Biochemist: The target is a glutaredoxin family protein from Mycobacterium, with this sequence: MTPSAPRSGRRQVELLTRDGCAICLRVHAQLAELSRELGFELVSTDVDAAAAAGNAGLRAEFGDRLPVILLDGREHSYWEVDEARLRADLAG

The starting binder is a nanobody, numbered sequentially along its chain: QLQLVESGGGLVQAGGSMRLSCAASGTITNYITGWHRQAPGKQRELVAKIFRGAMRYDDSVKGRFTISRDNTKNTVYLQMNSLKVEDTAVYYCAALDYDGTAEEYWGQGTQVTVSS

Computed backbone of the complex, before any changes:
Amino acid sequence: MTPSAPRSGRRQVELLTRDGCAICLRVHAQLAELSRELGFELVSTDVDAAAAAGNAGLRAEFGDRLPVILLDGREHSYWEVDEARLRADLAG
Amino acid sequence: QLQLVESGGGLVQAGGSMRLSCAASGTITNYITGWHRQAPGKQRELVAKIFRGAMRYDDSVKGRFTISRDNTKNTVYLQMNSLKVEDTAVYYCAALDYDGTAEEYWGQGTQVTVSS
């Protein structure tokens, strides 16, 4: 499975999720609004689906604290969006 | 309906230690539980959260505060060491339902006052 690649000229935020996670839905909605405002690409990845498709690495690394927010492939926060820091990181 | 009751707050001298407890009225195993605080004139802010052995701390308390949880007693603890006057606040216990509802429950708060 190929990791989601950013489109040319945009930063990528990836949200790692699991089915049945109500908090994941809330975080997704918040990130979707921020994506429209700040212009980053938002990708959502279900870690169990990725594992079933042959990529268990995300579940192994992050599955104990979903939802996890990655910025350009690196853990940025979990359980909630760190909006102030995300805005600062995207501005720089 | 989950009820949360904080205890253990009070007056402490700077450099001292204090342990807060938060007793829940039911099972907390599937809740993200933690502590927030609100100092006079400031917005409520995260102190620490714990879920399934993973922990998150605000940078201002890392190395000084330790969150822990006893699922058999439905109780969340905050061990506060090396206390500073800046830690003076009302401390609130919070629980966020991870499964299904995403409902958030809050305690009434306990006052922590750190004197110089």
């Amino acid at each position: 499975m190929t990791p989601s690649a950013p489109r040319s000229g945009r930063r990528q935020v990836e949200l790692l999720t699991r089915d049945g996670c109500a908090i994941c839905l809330r975080v997704h909605a918040q990130l979707a609004e921020l994506s429209r405002e700040l212009g980053f690409e938002l990708v959502s990845t279900d870690v169990d689906a990725a594992a079933a498709a042959g990529n268990a690495g995300l579940r192994a690394e992050f599955g104990d604290r979903l939802p996890v927010i990655l910025l350009d492939g690196r853990e940025h926060s979990y359980w909630e969006v760190d909006e102030a820091r995300l805005r600062a990181d995207l501005a720089g | 309906q989950l009820q949360l009751v904080e205890s253990g707050g009070g007056l402490v001298q700077a450099g001292g230690s204090m342990r807060l407890s938060c007793a829940a009225s039911g099972t907390i195993t599937n809740y993200i539980t933690g502590w927030h605080r609100q100092a006079p004139g400031k917005q409520r802010e995260l102190v620490a959260k714990i879920f399934r052995g993973a922990m998150r701390y605000d940078d201002s308390v890392k190395g000084r505060f330790t969150i822990s949880r006893d699922n058999t007693k439905n109780t969340v603890y905050l061990q506060m060491n090396s206390l500073k006057v800046e830690d003076t606040a009302v401390y609130y216990c919070a629980a966020l339902d991870y499964d299904g509802t995403a409902e958030e429950y809050w305690g009434q708060g306990t006052q922590v006052t750190v004197s110089s």

Where does it sit?

Structural biologist: Across two patches of the target. CDR3 meets Cys21, Ala22, Ile23 and Arg26, where a loop enters a helix, plus nearby Leu66. CDR1 and CDR2 gather around Trp79, flanked by Tyr78 and Glu80. All structures and binding effects here are computed, with no experimental test.

Biochemist: Take K49L+D97V+Y98F. Binder Lys49 lies against target Trp79 and salt-bridges Glu80, Asp97 grazes Ile23, and Tyr98 touches Cys21 and Ile23 while hydrogen-bonding to Leu66's backbone. How does this design fare?

Structural biologist: It is predicted to fare better, becoming the incumbent, our best so far. Leu49 rests on target Trp79 and Glu80, and Glu80 gains hydrogen bonds from binder His36 and Arg56. Val97 stays peripheral. Phe98 loses the Leu66 bond but gains backbone bonds to target Ala22 and Ile23. This comparison alone cannot apportion the credit.

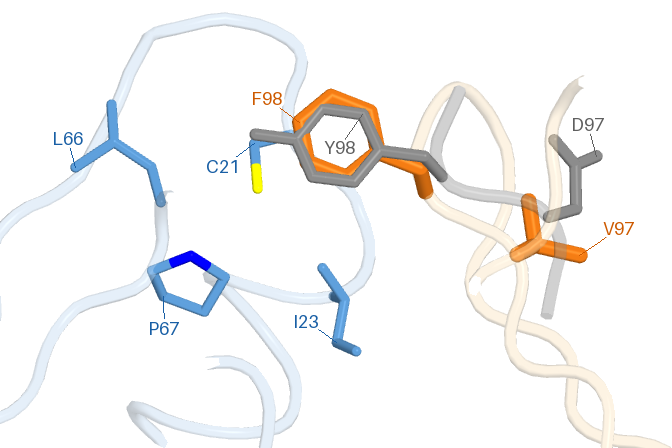
Y98F and D97V beside target Cys21, Ile23, Leu66 and Pro67, with old side chains gray, new ones orange and target residues blue. These views use one predicted model apiece and draw its polar contacts as dashes; only those that persist from model to model count as bonds in the text.

Biochemist: Does L49K, returning lysine to the spot against target Trp79 and Glu80, strengthen the hold?

Structural biologist: No, predicted binding gets far weaker, with no reliable pose. That isolates Leu49 as important here. Covering the indole with a hydrophobic group is probably worth more than the salt bridge.

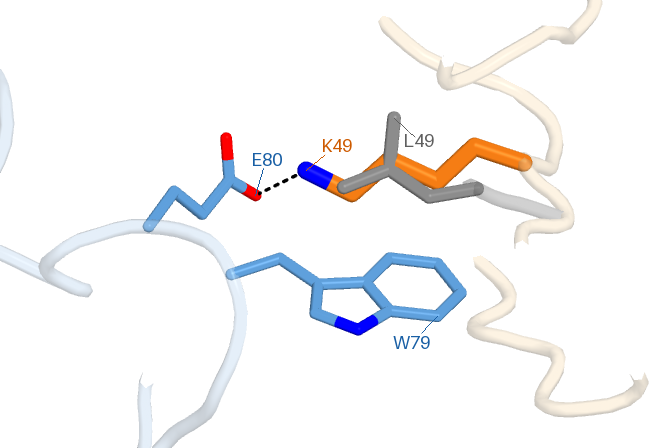
L49K beside target Trp79 and Glu80.

Biochemist: L49R offers those same target residues arginine instead of leucine. Will it bind worse?

Structural biologist: Yes, far worse in the prediction, and no placement is convincing. Despite the nearby glutamate, partly burying a positive charge seems too costly.

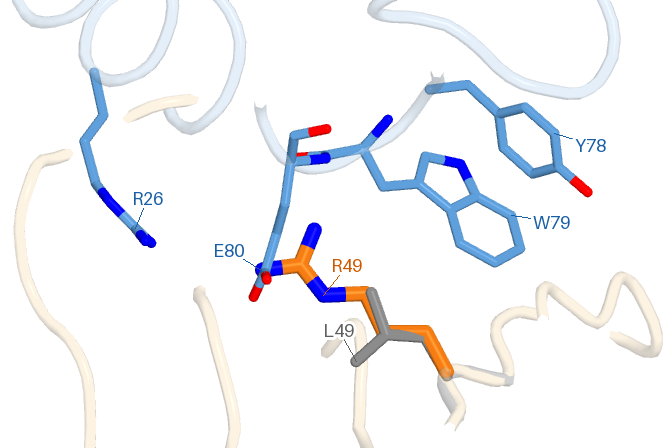
L49R laid onto the incumbent's pose, near target Arg26, Tyr78, Trp79 and Glu80.

Biochemist: L49N+E104V changes that leucine along with binder Glu104, which salt-bridges target Arg26. How does it compare?

Structural biologist: It is expected to fare much worse, and its position is uncertain. A polar residue at 49 would fit the earlier losses, but removing the salt bridge could also contribute.

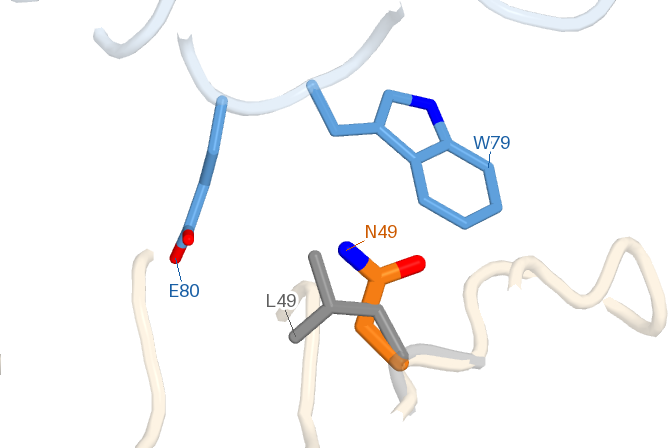
L49N laid onto the incumbent's pose, beside target Trp79 and Glu80.

Biochemist: Binder Phe51 also leans on target Trp79. Does F51I tighten the grip?

Structural biologist: No, modelled binding weakens sharply, leaving no trustworthy pose. Isoleucine is still hydrophobic, so the broad, flat ring is probably what matters.

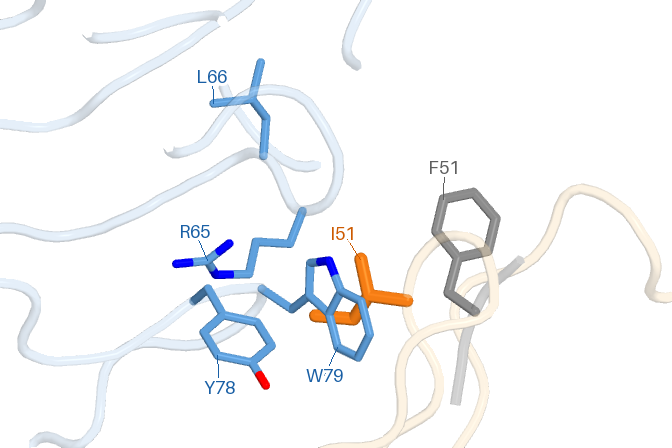
F51I laid onto the incumbent's pose, near target Arg65, Leu66, Tyr78 and Trp79.

Biochemist: I32K+F51L+A54Y changes binder residues that all contact target Trp79, with Ile32 also reaching Ile23. Is it going to bind worse?

Structural biologist: Yes, far worse by prediction, with no dependable placement. The added charge, the lost ring or crowding at 54 could each be responsible.

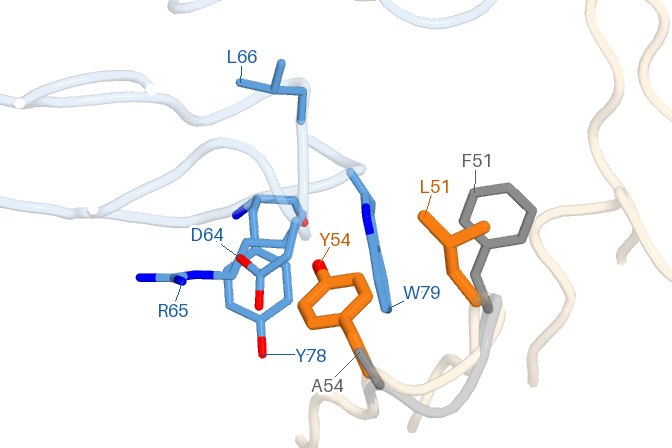
A54Y and F51L laid onto the incumbent's pose, near target Asp64, Arg65, Leu66, Tyr78 and Trp79.

Biochemist: Binder Ala102 sits against target Ala22. How does A102L fare?

Structural biologist: Much worse, the models suggest, and they settle on no clear pose. The space beside the helix likely fits a methyl group and little more.

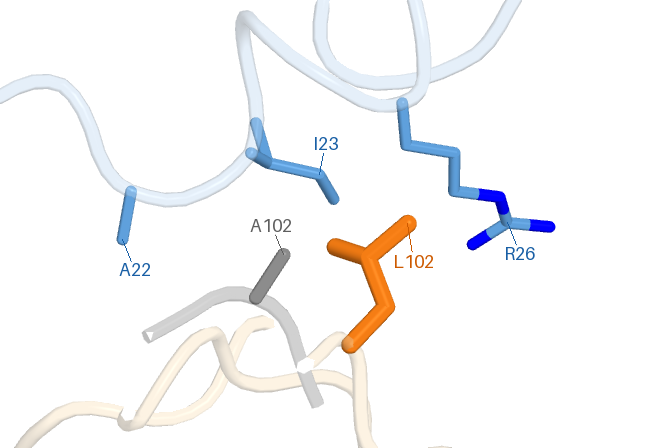
A102L beside target Ala22, Ile23 and Arg26.

Biochemist: Binder Phe98 covers target Cys21 and Ile23, while Gly100 just brushes Gly20 and Ala22. Does F98Y+G100L strengthen binding?

Structural biologist: Yes, predicted binding strengthens, and both mutations join the incumbent. Tyr98 keeps the ring contacts and backbone bonds and regains the hydrogen bond to target Leu66's backbone. Leu100 only skims Ala22. The hydroxyl is a plausible cause, though neither mutation is tested alone.

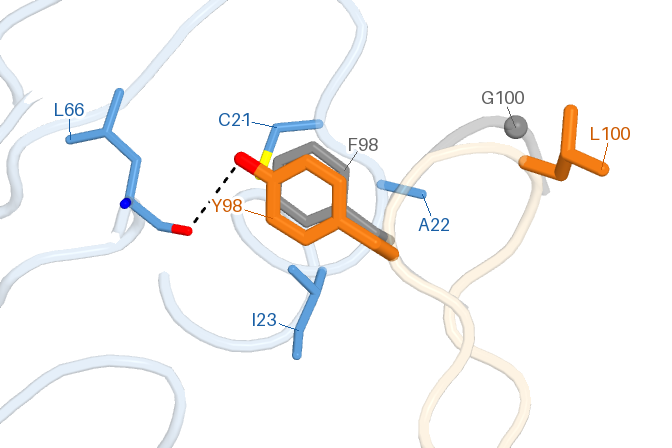
F98Y and G100L beside target Cys21, Ala22, Ile23 and Leu66.

Biochemist: Binder Val97 hardly reaches target Ile23. Will V97D, restoring the starting residue, bind worse?

Structural biologist: No, it is predicted to bind better and is carried forward. Asp97 only grazes target Ala22 and Ile23, but binder Ala102 now settles against Ile23. Aspartate may help indirectly, by shaping CDR3.

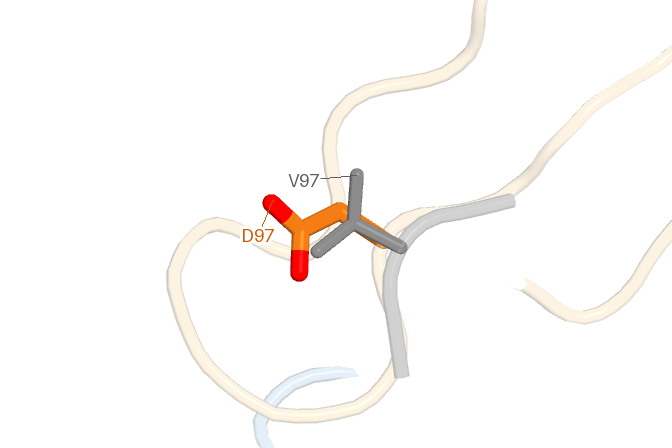
V97D, with no target residue close enough to be drawn.

Biochemist: Binder Leu96 rests on target Ile23. How does L96E do against the incumbent?

Structural biologist: Worse, as computed. Glu96 still touches Ile23 and forms a salt bridge with target Arg26, but binder Glu104 loses its own bridge to that arginine, and Ala102 its hydrogen bond. Glu96 also lies near target Glu80. It apparently displaces existing partners while adding repulsion.

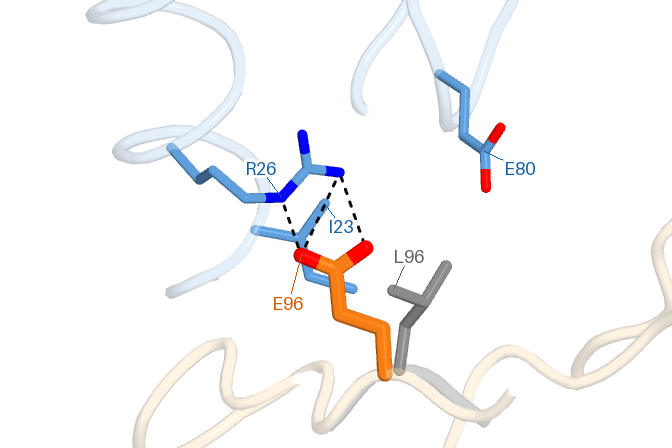
L96E beside target Ile23, Arg26 and Glu80.

Biochemist: Does Y98K, replacing the tyrosine that touches target Cys21, Ile23 and Leu66, improve the hold?

Structural biologist: No, the expected hold is far weaker. Lys98 keeps the backbone bonds and the Ile23 contact but loses Cys21 and Leu66, and binder Ile32 comes away from Ile23. A flexible, charged chain seems a poor substitute for the ring.

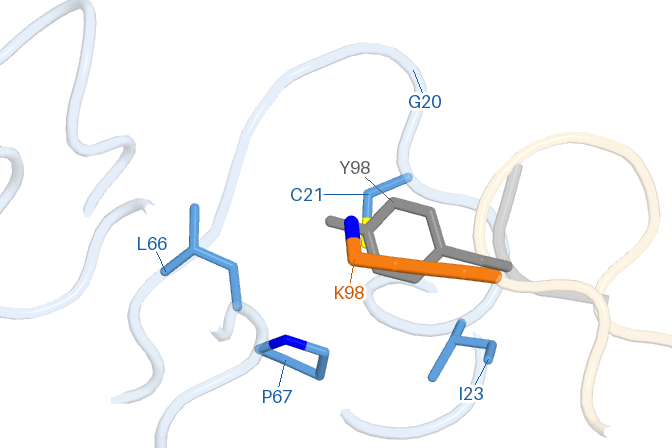
Y98K beside target Gly20, Cys21, Ile23, Leu66 and Pro67.

Biochemist: F51L+D97F swaps the ring against target Trp79 and the aspartate skimming Ala22 and Ile23. Will binding suffer?

Structural biologist: Yes, the predicted loss is large. Leu51 still meets Trp79, while Phe97 finds no lasting contact. Binder Tyr98 loses its Cys21 contact and its backbone bond to Ala22, and Ile32 leaves Ile23. CDR3 may be distorted, but either mutation could be at fault.

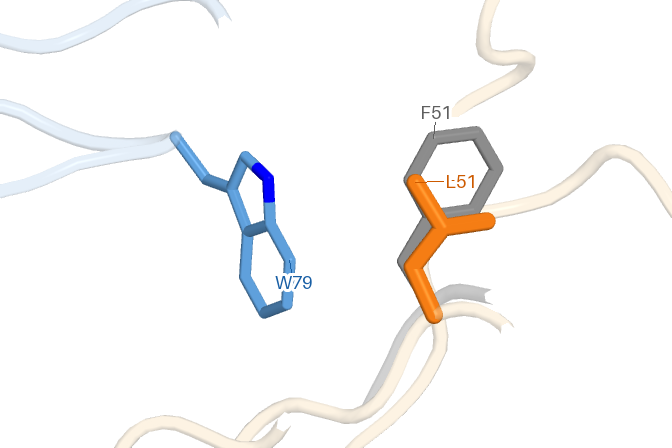
F51L beside target Trp79.

Biochemist: Binder Ala102 now nestles against target Ala22, Ile23 and Arg26, its backbone hydrogen-bonding to that arginine. How does A102F fare?

Structural biologist: Far worse in the models. Phe102 retains only contact with Arg26, without the hydrogen bond. As with leucine, bulk probably keeps the loop away from the helix.

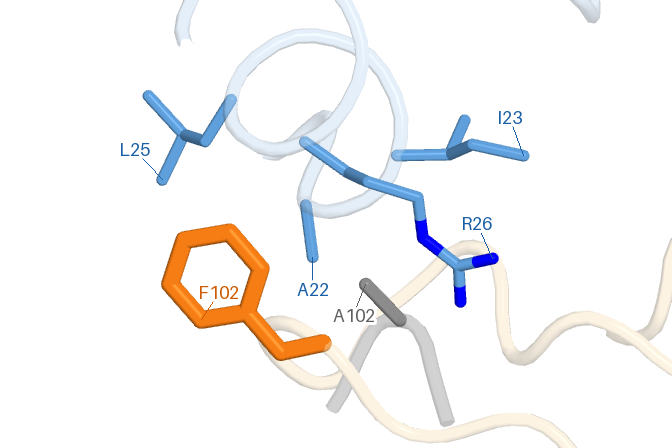
A102F beside target Ala22, Ile23, Leu25 and Arg26.

Biochemist: Binder Thr101 makes only glancing contact with target Ala22. Does T101V strengthen binding?

Structural biologist: No, computed binding gets much weaker. Val101 is just as peripheral, yet binder Ala102 loses target Ala22 and Ile23, and Glu104 lies less snugly on Arg26. Valine is about threonine's size, so the hydroxyl may support the loop's shape.

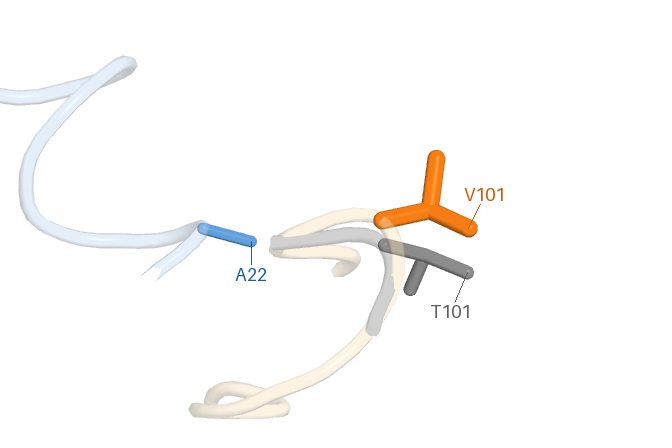
T101V beside target Ala22.

Biochemist: Binder Arg56 lies along target Tyr78 and Trp79, hydrogen-bonding to the backbones of Tyr78 and Glu80. Is R56E going to bind worse?

Structural biologist: Yes, it is predicted to bind worse, and in a different pose, where Glu56 touches target Ala22 and salt-bridges Arg26. Glutamate cannot donate arginine's hydrogen bonds and may repel Glu80, which would disfavor the original arrangement.

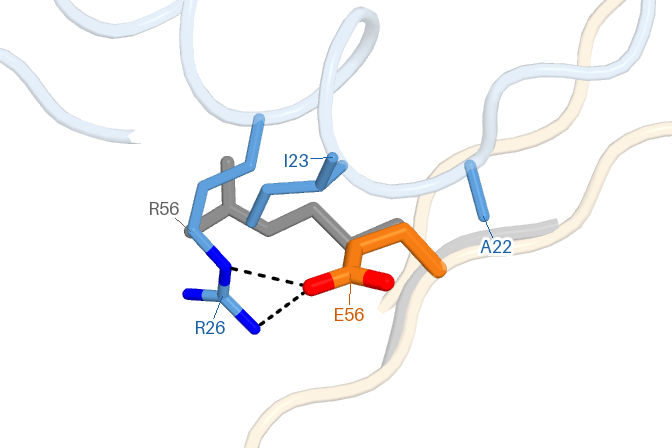
R56E with the old binder laid onto the new pose, near target Ala22, Ile23 and Arg26.

Biochemist: Binder Met55 hydrogen-bonds through its backbone to target Tyr78. How does M55T compare?

Structural biologist: About equally by prediction, so the incumbent keeps methionine. Thr55 makes the same bond, which presumably depends little on the side chain.

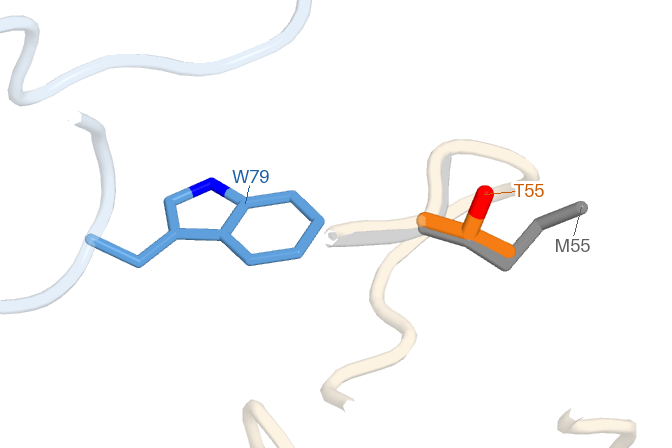
M55T beside target Trp79.

Biochemist: Binder Asp99 lightly brushes target Gly20 and Ala22. Does D99Y strengthen the hold?

Structural biologist: Yes, modelled binding strengthens, making this the incumbent. Tyr99 brushes the same residues just as lightly, so the contacts do not explain the gain.

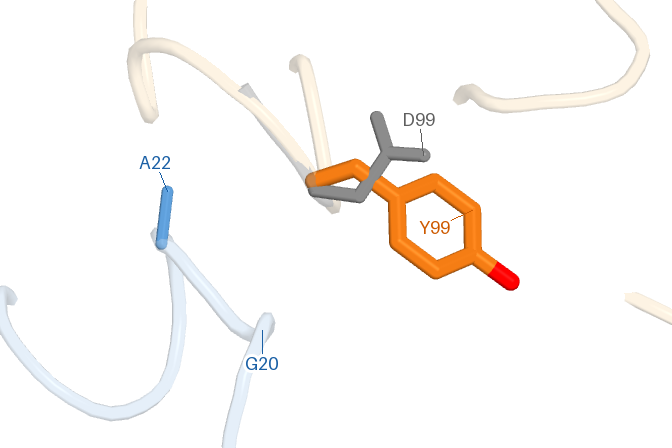
D99Y beside target Gly20 and Ala22.

Biochemist: Which design is best overall?

Structural biologist: That one, which differs from the start by K49L+D99Y+G100L. It is predicted to bind far better than the start, with a confidently modelled interface: QLQLVESGGGLVQAGGSMRLSCAASGTITNYITGWHRQAPGKQRELVALIFRGAMRYDDSVKGRFTISRDNTKNTVYLQMNSLKVEDTAVYYCAALDYYLTAEEYWGQGTQVTVSS

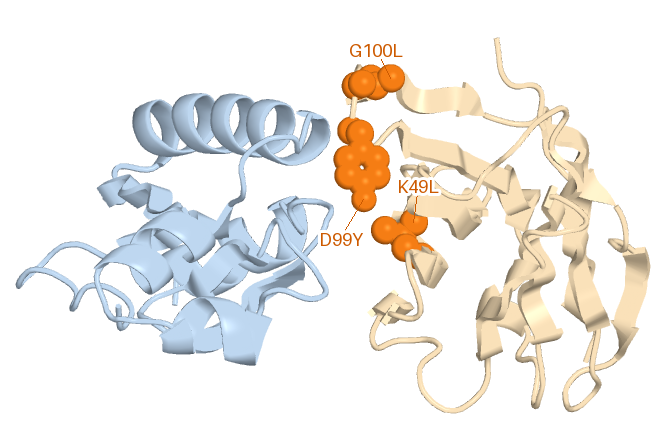
The whole final complex, with the target pale blue, the binder pale orange and side chains that differ from the start as orange spheres.

Biochemist: So what does this target want from a binder?

Structural biologist: The predictions favor a hydrophobic rim around target Trp79, built from binder Ile32, Leu49, Ala54 and an aromatic Phe51. Beside it, binder His36 hydrogen-bonds to target Glu80, and Arg56 to the target's backbone. Position 55 works through its own backbone and tolerates threonine.

At the helix, they favor hydrophobic Leu96 on target Ile23, a tyrosine at 98 spanning target Cys21, Ile23 and Leu66, a small Ala102, and acidic Glu104 paired with target Arg26. Polar Asp97 and Thr101 are preferred to valine, and Tyr99 to aspartate, although all hardly touch the target.

They disfavor positive charge at binder position 49, losing the ring at 51 or 98, glutamate at 56 or 96, and bulk at 102. A new salt bridge is no predicted gain here when it disturbs contacts already in place.